Designing an antibody Fv against the H15 domain of histone H1.5

This site on the H15 domain of Caenorhabditis elegans histone H1.5 mixes lysines and arginines with exposed hydrophobic side chains, across helices, strands and loops. A binder has to accommodate the positive charge while covering the nonpolar surface in between. All structures and outcomes here are computed, with each verdict coming from a predicted interface rather than an experiment.

Target sequence: AHPPFINMITEAVSNLKDRKGSSRVAIFKFITAKYTLGDQVNKTNAHLRSALKKGVVSKVLVQTNGIGANGRFRLAV

Starting Fv: VH: QVQLVQSGAEVKKPGSSVKVSCKASGYTSTTFETEWVRQAPGQGLEWMGIIDSATGKTDYNQRFKGRVTITADESTSTAYMELSSLRSEDTAVYYCAREDFGGDDEEYLWGQGTLVTVSS VL: DIVMTQTPLSLSVTPGQPASISCRSSQSLLLDDLFNELHWYLQKPGQSPQLLIYEVSNRYSGVPDRFSGSGSGTDFTLKISRVEAEDVGVYYCMQILQLPYTFGQGTKLEIK

Here is the predicted structure of the unmutated complex.
């Protein structure tokens, strides 16, 4: 079991502390080092892509560059 | 069920422009990501460009050399693709595609397609 | 641009038999040794394309488990364990690693 993806993303971004925002790969590495998610990388990537897009739509995240689930993300606050 | 509904077929003269609409039926988010793809008769798929309405960012296939403009109206959940300086080679079916941001489901939907015929 | 090359371009299969479609990219689709950014689509006769497999191997909602995807780097495969009449159409792979996104030429599947 693990927290919702948006919560794990928020934690990852907070801990990575990249001034330009964190990449999806960096967020993935942080989350998989800390949590047990599932045994398929491709499935986790799909969930992460979706959660990043939704995070930007809900304004929990700001996408500092890139489009879609690409580029870099930081907390909106 | 969410559907992407595109505007109807158009017949255009060379040198003119066409603007195709793509509206999400049942979509409740005010922000969305939409891609545009075309298919000439008997040919494969060609990616034209993308808009992310949440950030306002667009990106275009350079093959179209600035003839494509993609826009979105968040209030109507509608995306638009405008192709200018039309030529006979632009005769194709134009599709929109996008992810549904509602619920837990991950969806990648395609519109029904819009035939644009360019003839003198 | 990343060029996507599909083989075969046409495939005729007896119902119940397997089918395999190859997709090769001109450069690796592997992002940082983790994610292969590739989708598969099916365009049935007279219809718009529909998503079949996303992120190499994840079946989209409603896609039967006789469809499977695999591969990494530059070589990807779509397999149909037992072809059925409803599987007729043109199959496309698409890379989503970098813009502009690009499709393969398509593989037409027919029933023998």
């Amino acid at each position: 079991a693990h927290p919702p993806f948006i919560n794990m993303i928020t934690e990852a971004v907070s801990n990575l502390k990249d001034r330009k925002g964190s990449s999806r790969v960096a967020i993935f590495k942080f989350i998989t080092a800390k949590y047990t998610l599932g045994d398929q990388v491709n499935k986790t990537n799909a969930h992460l892509r979706s959660a990043l897009k939704k995070g930007v739509v809900s304004k929990v995240l700001v996408q500092t560059n890139g489009i879609g689930a690409n580029g870099r993300f930081r907390l909106a606050v | 069920q969410v559907q992407l509904v595109q505007s109807g077929a158009e017949v255009k003269k060379p040198g003119s422009s066409v603007k195709v609409s793509c509206k999400a039926s049942g979509y409740t988010s005010t922000t969305f990501e939409t891609e545009w793809v075309r298919q000439a008769p008997g040919q494969g798929l060609e990616w034209m460009g993308i808009i992310d309405s949440a950030t306002g960012k667009t990106d275009y296939n350079q093959r179209f050399k600035g003839r494509v403009t993609i826009t979105a109206d968040e209030s109507t959940s509608t995306a638009y693709m405008e192709l200018s300086s039309l030529r006979s080679e632009d005769t194709a079916v134009y599709y929109c595609a996008r992810e549904d941001f509602g619920g837990d489901d991950e969806e990648y939907l395609w519109g029904q397609g819009t035939l644009v015929t360019v003839s003198s | 641009d990343i060029v996507m090359t599909q083989t075969p371009l046409s495939l005729s299969v007896t119902p119940g038999q397997p089918a395999s479609i190859s997709c090769r990219s001109s450069q690796s689709l592997l992002l940082d040794d983790l994610f292969n950014e590739l989708h598969w689509y099916l365009q049935k006769p007279g219809q718009s394309p529909q998503l079949l497999i996303y992120e190499v191997s994840n079946r989209y909602s409603g896609v039967p488990d006789r469809f499977s995807g695999s591969g990494s780097g530059t070589d990807f495969t779509l397999k149909i364990s037992r072809v059925e009449a409803e599987d007729v159409g043109v199959y496309y792979c698409m890379q989503i690693l970098q813009l502009p996104y690009t499709f393969g030429q398509g593989t037409k599947l027919e029933i023998k």

Numbering is sequential along each chain. Binder residues are marked heavy or light, and unmarked residues belong to the target. Each variant is made from, and compared with, the parent, meaning the best design so far.

1. F to L at heavy position 101 ranks better and becomes the parent. In CDR-H3, phenylalanine lies against K53, K54 and V57, while leucine keeps K53 and V57. The smaller side chain may fit more comfortably here, though the contacts alone do not explain the gain.

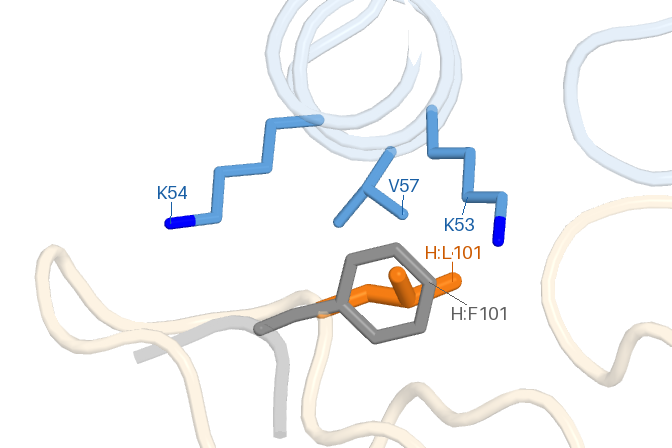
F to L at heavy 101 near K53, K54 and V57, with the old side chain gray, the new one orange and target residues blue. In every panel, a dashed line is a polar contact in that particular model; a bond that most other predictions lack is treated as absent in the text.

2. L to D at light position 31 ranks far lower. This CDR-L1 leucine covers V25, whereas the aspartate hydrogen bonds to H47 in a different binding pose. Charge probably makes a poor partner for the nonpolar valine.

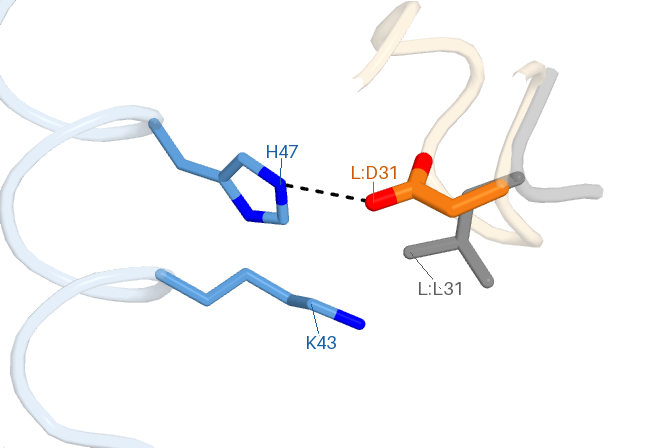
L to D at light 31 near K43 and H47, with the parent overlaid on the new pose.

3. E to Q at heavy position 99 is expected to give a weaker binder. The CDR-H3 glutamate forms a salt bridge with K53, which glutamine only grazes. Since the two are similar in size, the missing charge is the likely cause.

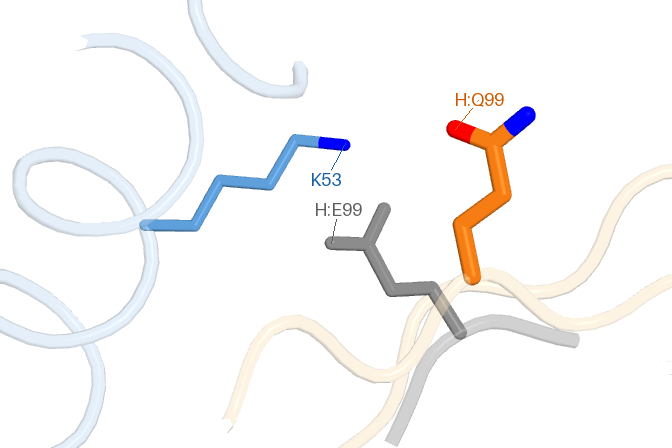
E to Q at heavy 99 beside K53.

4. D to V at heavy position 104, with S to Y at light position 57, ranks much worse. Heavy 104 loses its backbone hydrogen bond to K54. In CDR-L2, tyrosine trades serine's hydrogen bond to N42 for packing against Q40 and N42. Either loss could matter, and a new salt bridge from heavy D105 to K54 does not compensate.

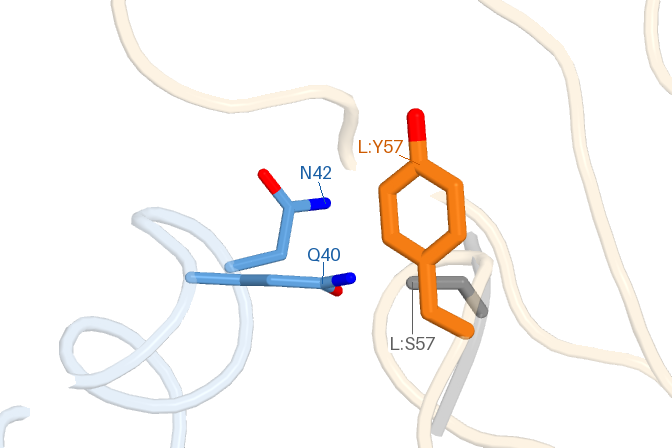
S to Y at light 57 beside Q40 and N42.

5. With D to L at heavy position 59, the modelled interface deteriorates sharply. The CDR-H2 leucine rests on I67, which aspartate hardly reaches, but heavy K57 loses its hydrogen bond to the G66 backbone. The added packing may disturb the neighbouring hold on this loop.

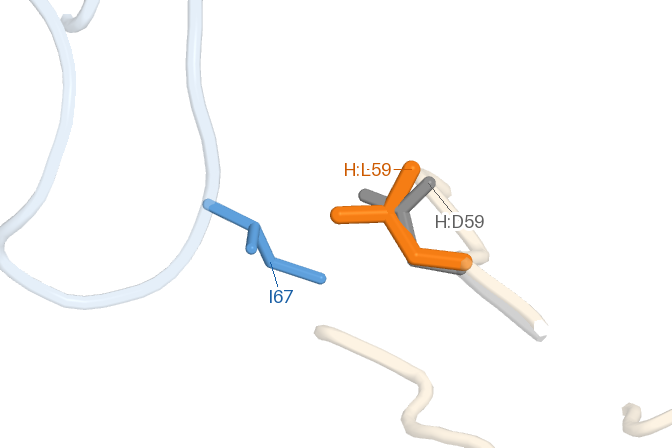
D to L at heavy 59 beside I67.

6. T to V at heavy position 31, with N to F at light position 58, ranks far lower. Heavy 31, in CDR-H1, lets go of V57. Phenylalanine keeps the packing on N42 and K43 and adds Q40, but cannot reproduce asparagine's hydrogen bond to the N42 backbone. The two effects cannot be separated.

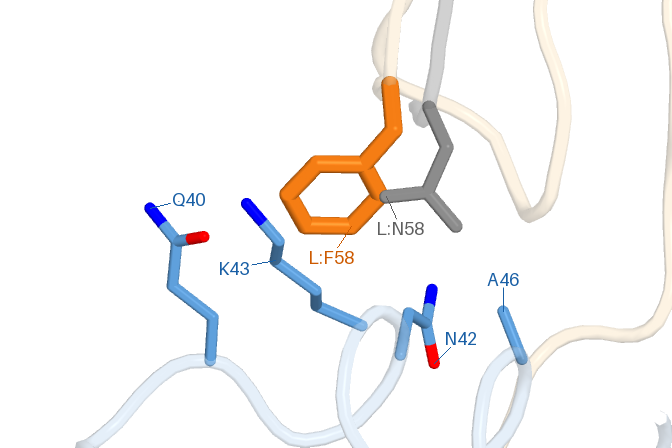
N to F at light 58 near Q40, N42 and K43.

7. K to Y at heavy position 57, L to S at heavy position 101 and E to S at light position 37 rank far worse, leaving no reliable pose. In the parent, heavy K57 bonds to the Q63 and G66 backbone, heavy L101 covers K53 and V57, and light E37 forms salt bridges with R24 and R49. Altering all three probably removes too much support.

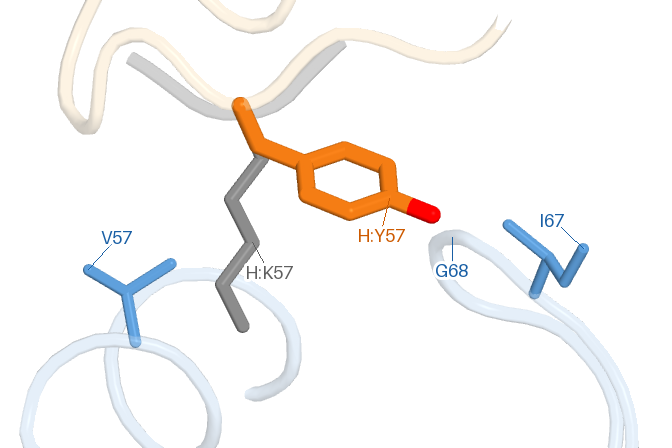
K to Y at heavy 57 near V57, I67 and G68, with the parent overlaid on the new pose.

8. D to L at heavy position 52, L to E at light position 34 and N to W at light position 58 are expected to give a much weaker binder. The Fv docks differently: heavy 52 moves from I67 to V41, light 34 leaves V25, F28 and K29, and light 58 abandons N42 and K43 for S50, K53 and K54. Which substitution drives the shift is unclear.

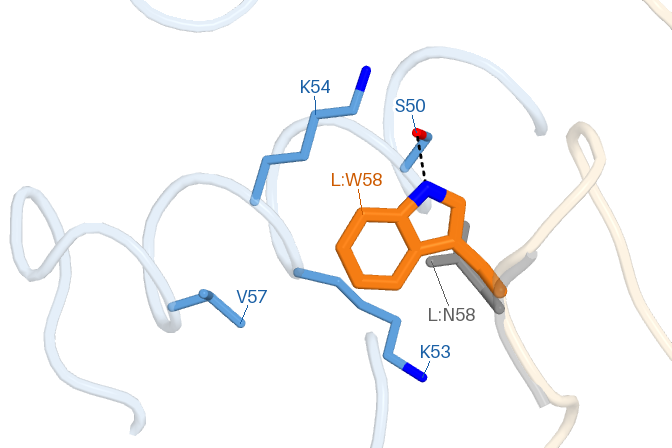
N to W at light 58 near S50, K53 and K54, with the parent overlaid on the new pose.

9. L to P at heavy position 101, E to L at heavy position 106 and D to G at light position 32 rank lower. Proline keeps V57 but loses K53, glycine gives up most of the contact with V25, and heavy 106 stays peripheral. Thinner packing plausibly explains the drop.

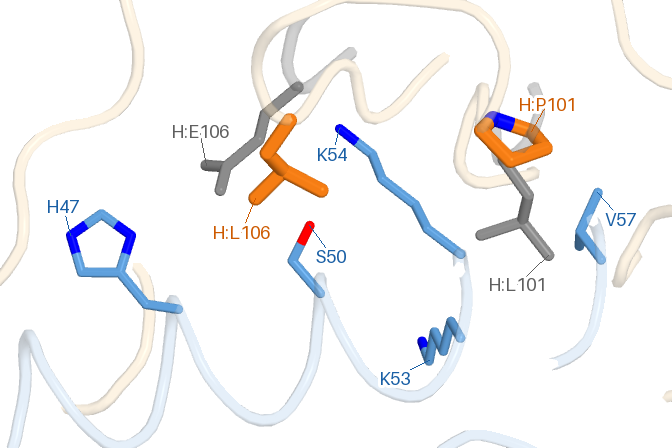
L to P at heavy 101 and E to L at heavy 106 near K53, K54 and V57.

10. With K to R at heavy position 57 and L to F at heavy position 101, the modelled interface improves, and both carry forward. Arginine retains the hydrogen bonds to the Q63 and G66 backbone, adds one to that of T64, and lies against N65 as well as I67. The restored phenylalanine only skims A46 and S50. Arginine's guanidinium group suits a run of backbone carbonyls and is a plausible contributor, although it is not tested alone.

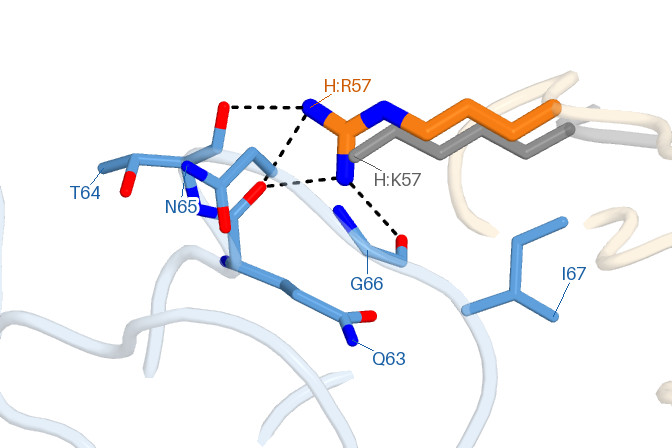
K to R at heavy 57 alongside Q63 through I67.

11. L to F at light position 34, F to T at light position 35 and Y to W at light position 54 rank much lower, with no dependable pose. The parent's light L34 and light F35 cover the patch around F28, while its framework residue light Y54 meets A46. Reshaping them together probably spoils the fit.

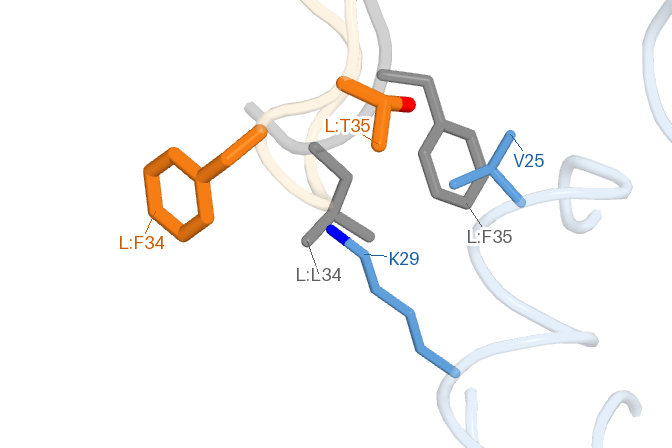
F to T at light 35 and L to F at light 34 near V25 and K29, with the parent overlaid on the new pose.

12. D to W at heavy position 104, E to L at light position 55 and V to H at light position 56 rank slightly higher, giving the new parent. Light 55 exchanges a salt bridge with R49 and a hydrogen bond to N45 for packing across N45, A46 and R49. The tryptophan finds no stable contact, and light 56 still just brushes N42. Nonpolar packing can apparently replace this charge pair, but the small gain belongs to the whole set.

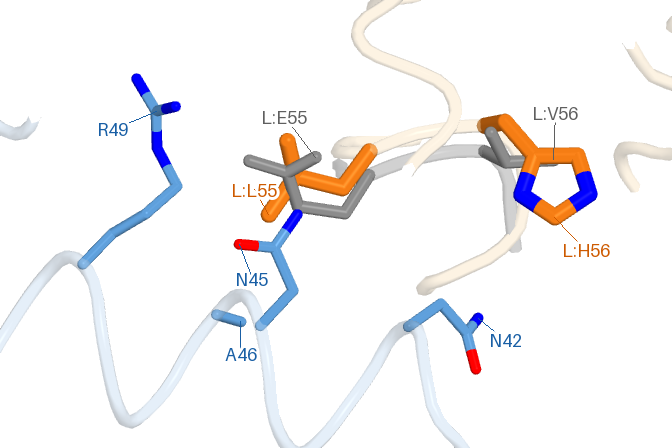
E to L at light 55 and V to H at light 56 near N42, N45, A46 and R49.

13. F to H at light position 35 ranks far worse, and the Fv can no longer be placed with confidence. Phenylalanine nestles among R24, V25, F28, V41 and N45. Histidine is also aromatic but smaller and more polar, which suggests that this site needs hydrophobic bulk.

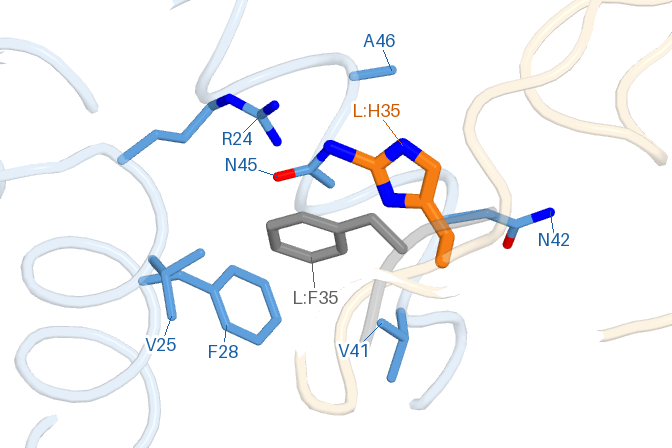
F to H at light 35 near R24, V25, F28, V41 and N45.

14. F to D at heavy position 101, L to W at light position 31 and L to V at light position 34 are expected to give a weaker binder. Aspartate reaches V57, tryptophan spreads from V25 onto S23 and R24, and valine adds V25 to F28 and K29. However, light E37 loses its salt bridge to R49 and light Y54 leaves A46, which may outweigh the local gains.

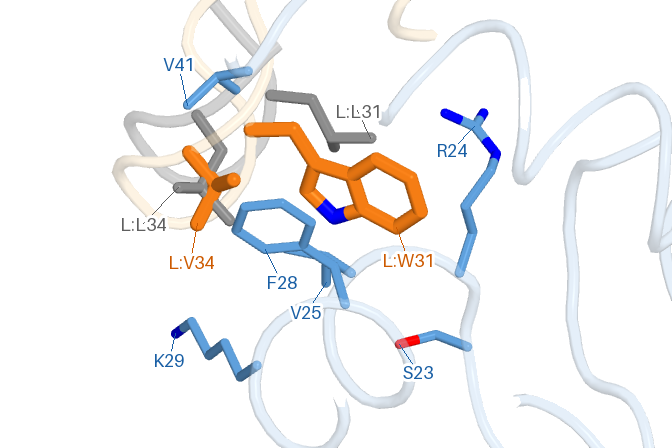
L to V at light 34 and L to W at light 31 near R24, V25, F28 and K29.

15. R to N at heavy position 57, H to S at light position 56 and Y to H at light position 101 rank worse. Asparagine still touches I67 but makes none of arginine's backbone hydrogen bonds, presumably because it is too short. Both light positions have marginal contact at most, though they may contribute.

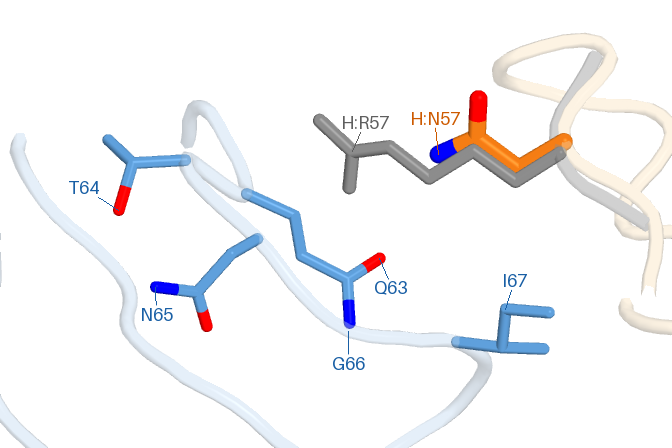
R to N at heavy 57 alongside Q63 through I67.

16. With G to I at heavy position 102 and L to E at light position 55, the modelled interface deteriorates greatly. Glutamate recovers its bonds to R49 and N45, yet light F35 loses R24 and V25. Isoleucine, like glycine, scarcely meets K54. Since earlier parents tolerate this glutamate, reduced CDR-H3 flexibility is one possible cause.

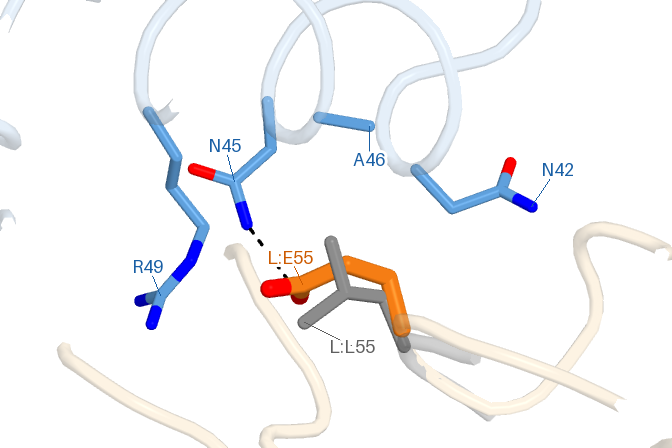
L to E at light 55 near N45, A46 and R49.

17. F to Y at heavy position 101 ranks about the same, so the parent stays. Tyrosine lies against K54 and V57, whereas phenylalanine only grazes K53. Other contacts appear too, while light N58 loses its packing on N42. More contact does not necessarily mean a better rank.

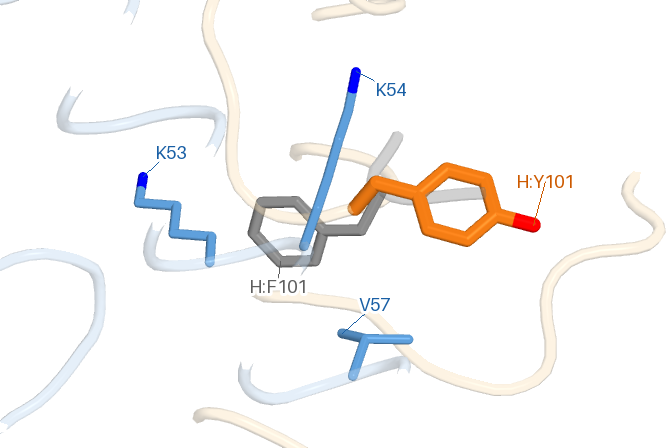
F to Y at heavy 101 near K53, K54 and V57.

18. D to N at heavy position 52, H to N at light position 56 and I to T at light position 96 rank far lower. Heavy 52 settles onto I67, and both light positions remain marginal. The damage seems indirect: heavy E33 loses its salt bridge to K53, and heavy R57 its bonds to the Q63 and T64 backbone.

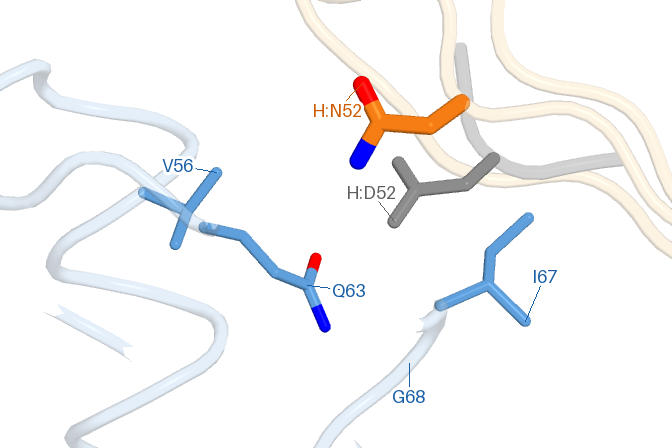
D to N at heavy 52 near Q63, I67 and G68.

19. E to Y at heavy position 33, Y to I at light position 54 and N to Y at light position 58 are expected to give a far weaker binder. Heavy 33 swaps its K53 salt bridge for packing on K53, V57 and G68, light 54 leaves A46, and light 58 loses its hydrogen bonds to N42. Heavy R57 also loses contacts. Aromatic packing apparently cannot offset these combined losses.

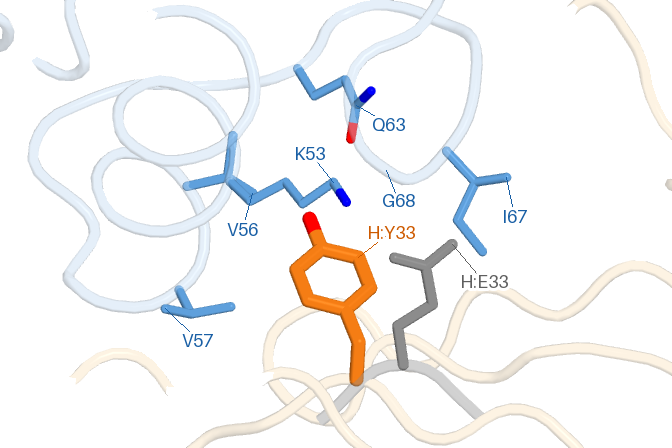
E to Y at heavy 33 near K53, V57 and G68.

The best design is variant 12, which ranks far better than the start and has a confidently predicted interface. It carries K to R at heavy 57, D to W at heavy 104, E to L at light 55 and V to H at light 56.

Final Fv: VH: QVQLVQSGAEVKKPGSSVKVSCKASGYTSTTFETEWVRQAPGQGLEWMGIIDSATGRTDYNQRFKGRVTITADESTSTAYMELSSLRSEDTAVYYCAREDFGGWDEEYLWGQGTLVTVSS VL: DIVMTQTPLSLSVTPGQPASISCRSSQSLLLDDLFNELHWYLQKPGQSPQLLIYLHSNRYSGVPDRFSGSGSGTDFTLKISRVEAEDVGVYYCMQILQLPYTFGQGTKLEIK

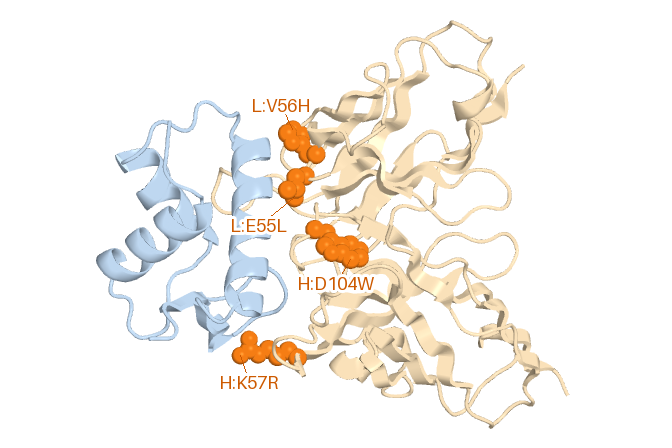
The final complex, with the target pale blue, the binder pale orange and side chains that differ from the start as orange spheres.

The predictions favor a hydrophobic CDR-L1 over V25 and F28, with phenylalanine at light 35 and leucines at light 31 and 34. They favor glutamates facing the basic residues, with light 37 for R24 and R49, and heavy 33 and 99 near K53. Arginine at heavy 57 suits the backbone from Q63 to G66, small polar residues at light 57 and 58 suit N42, and light Y54 and light L55 cover A46. Single substitutions support light 31, light 35 and heavy 99 most directly, while the rest is inferred from contacts and combined changes.

Heavy 101 accommodates leucine, phenylalanine or tyrosine, depending on the parent. The models disfavor polar replacements for the CDR-L1 hydrophobic residues, aromatics in place of the hydrogen bonds to N42, and extra packing on I67 that costs heavy 57 its hold on the target backbone.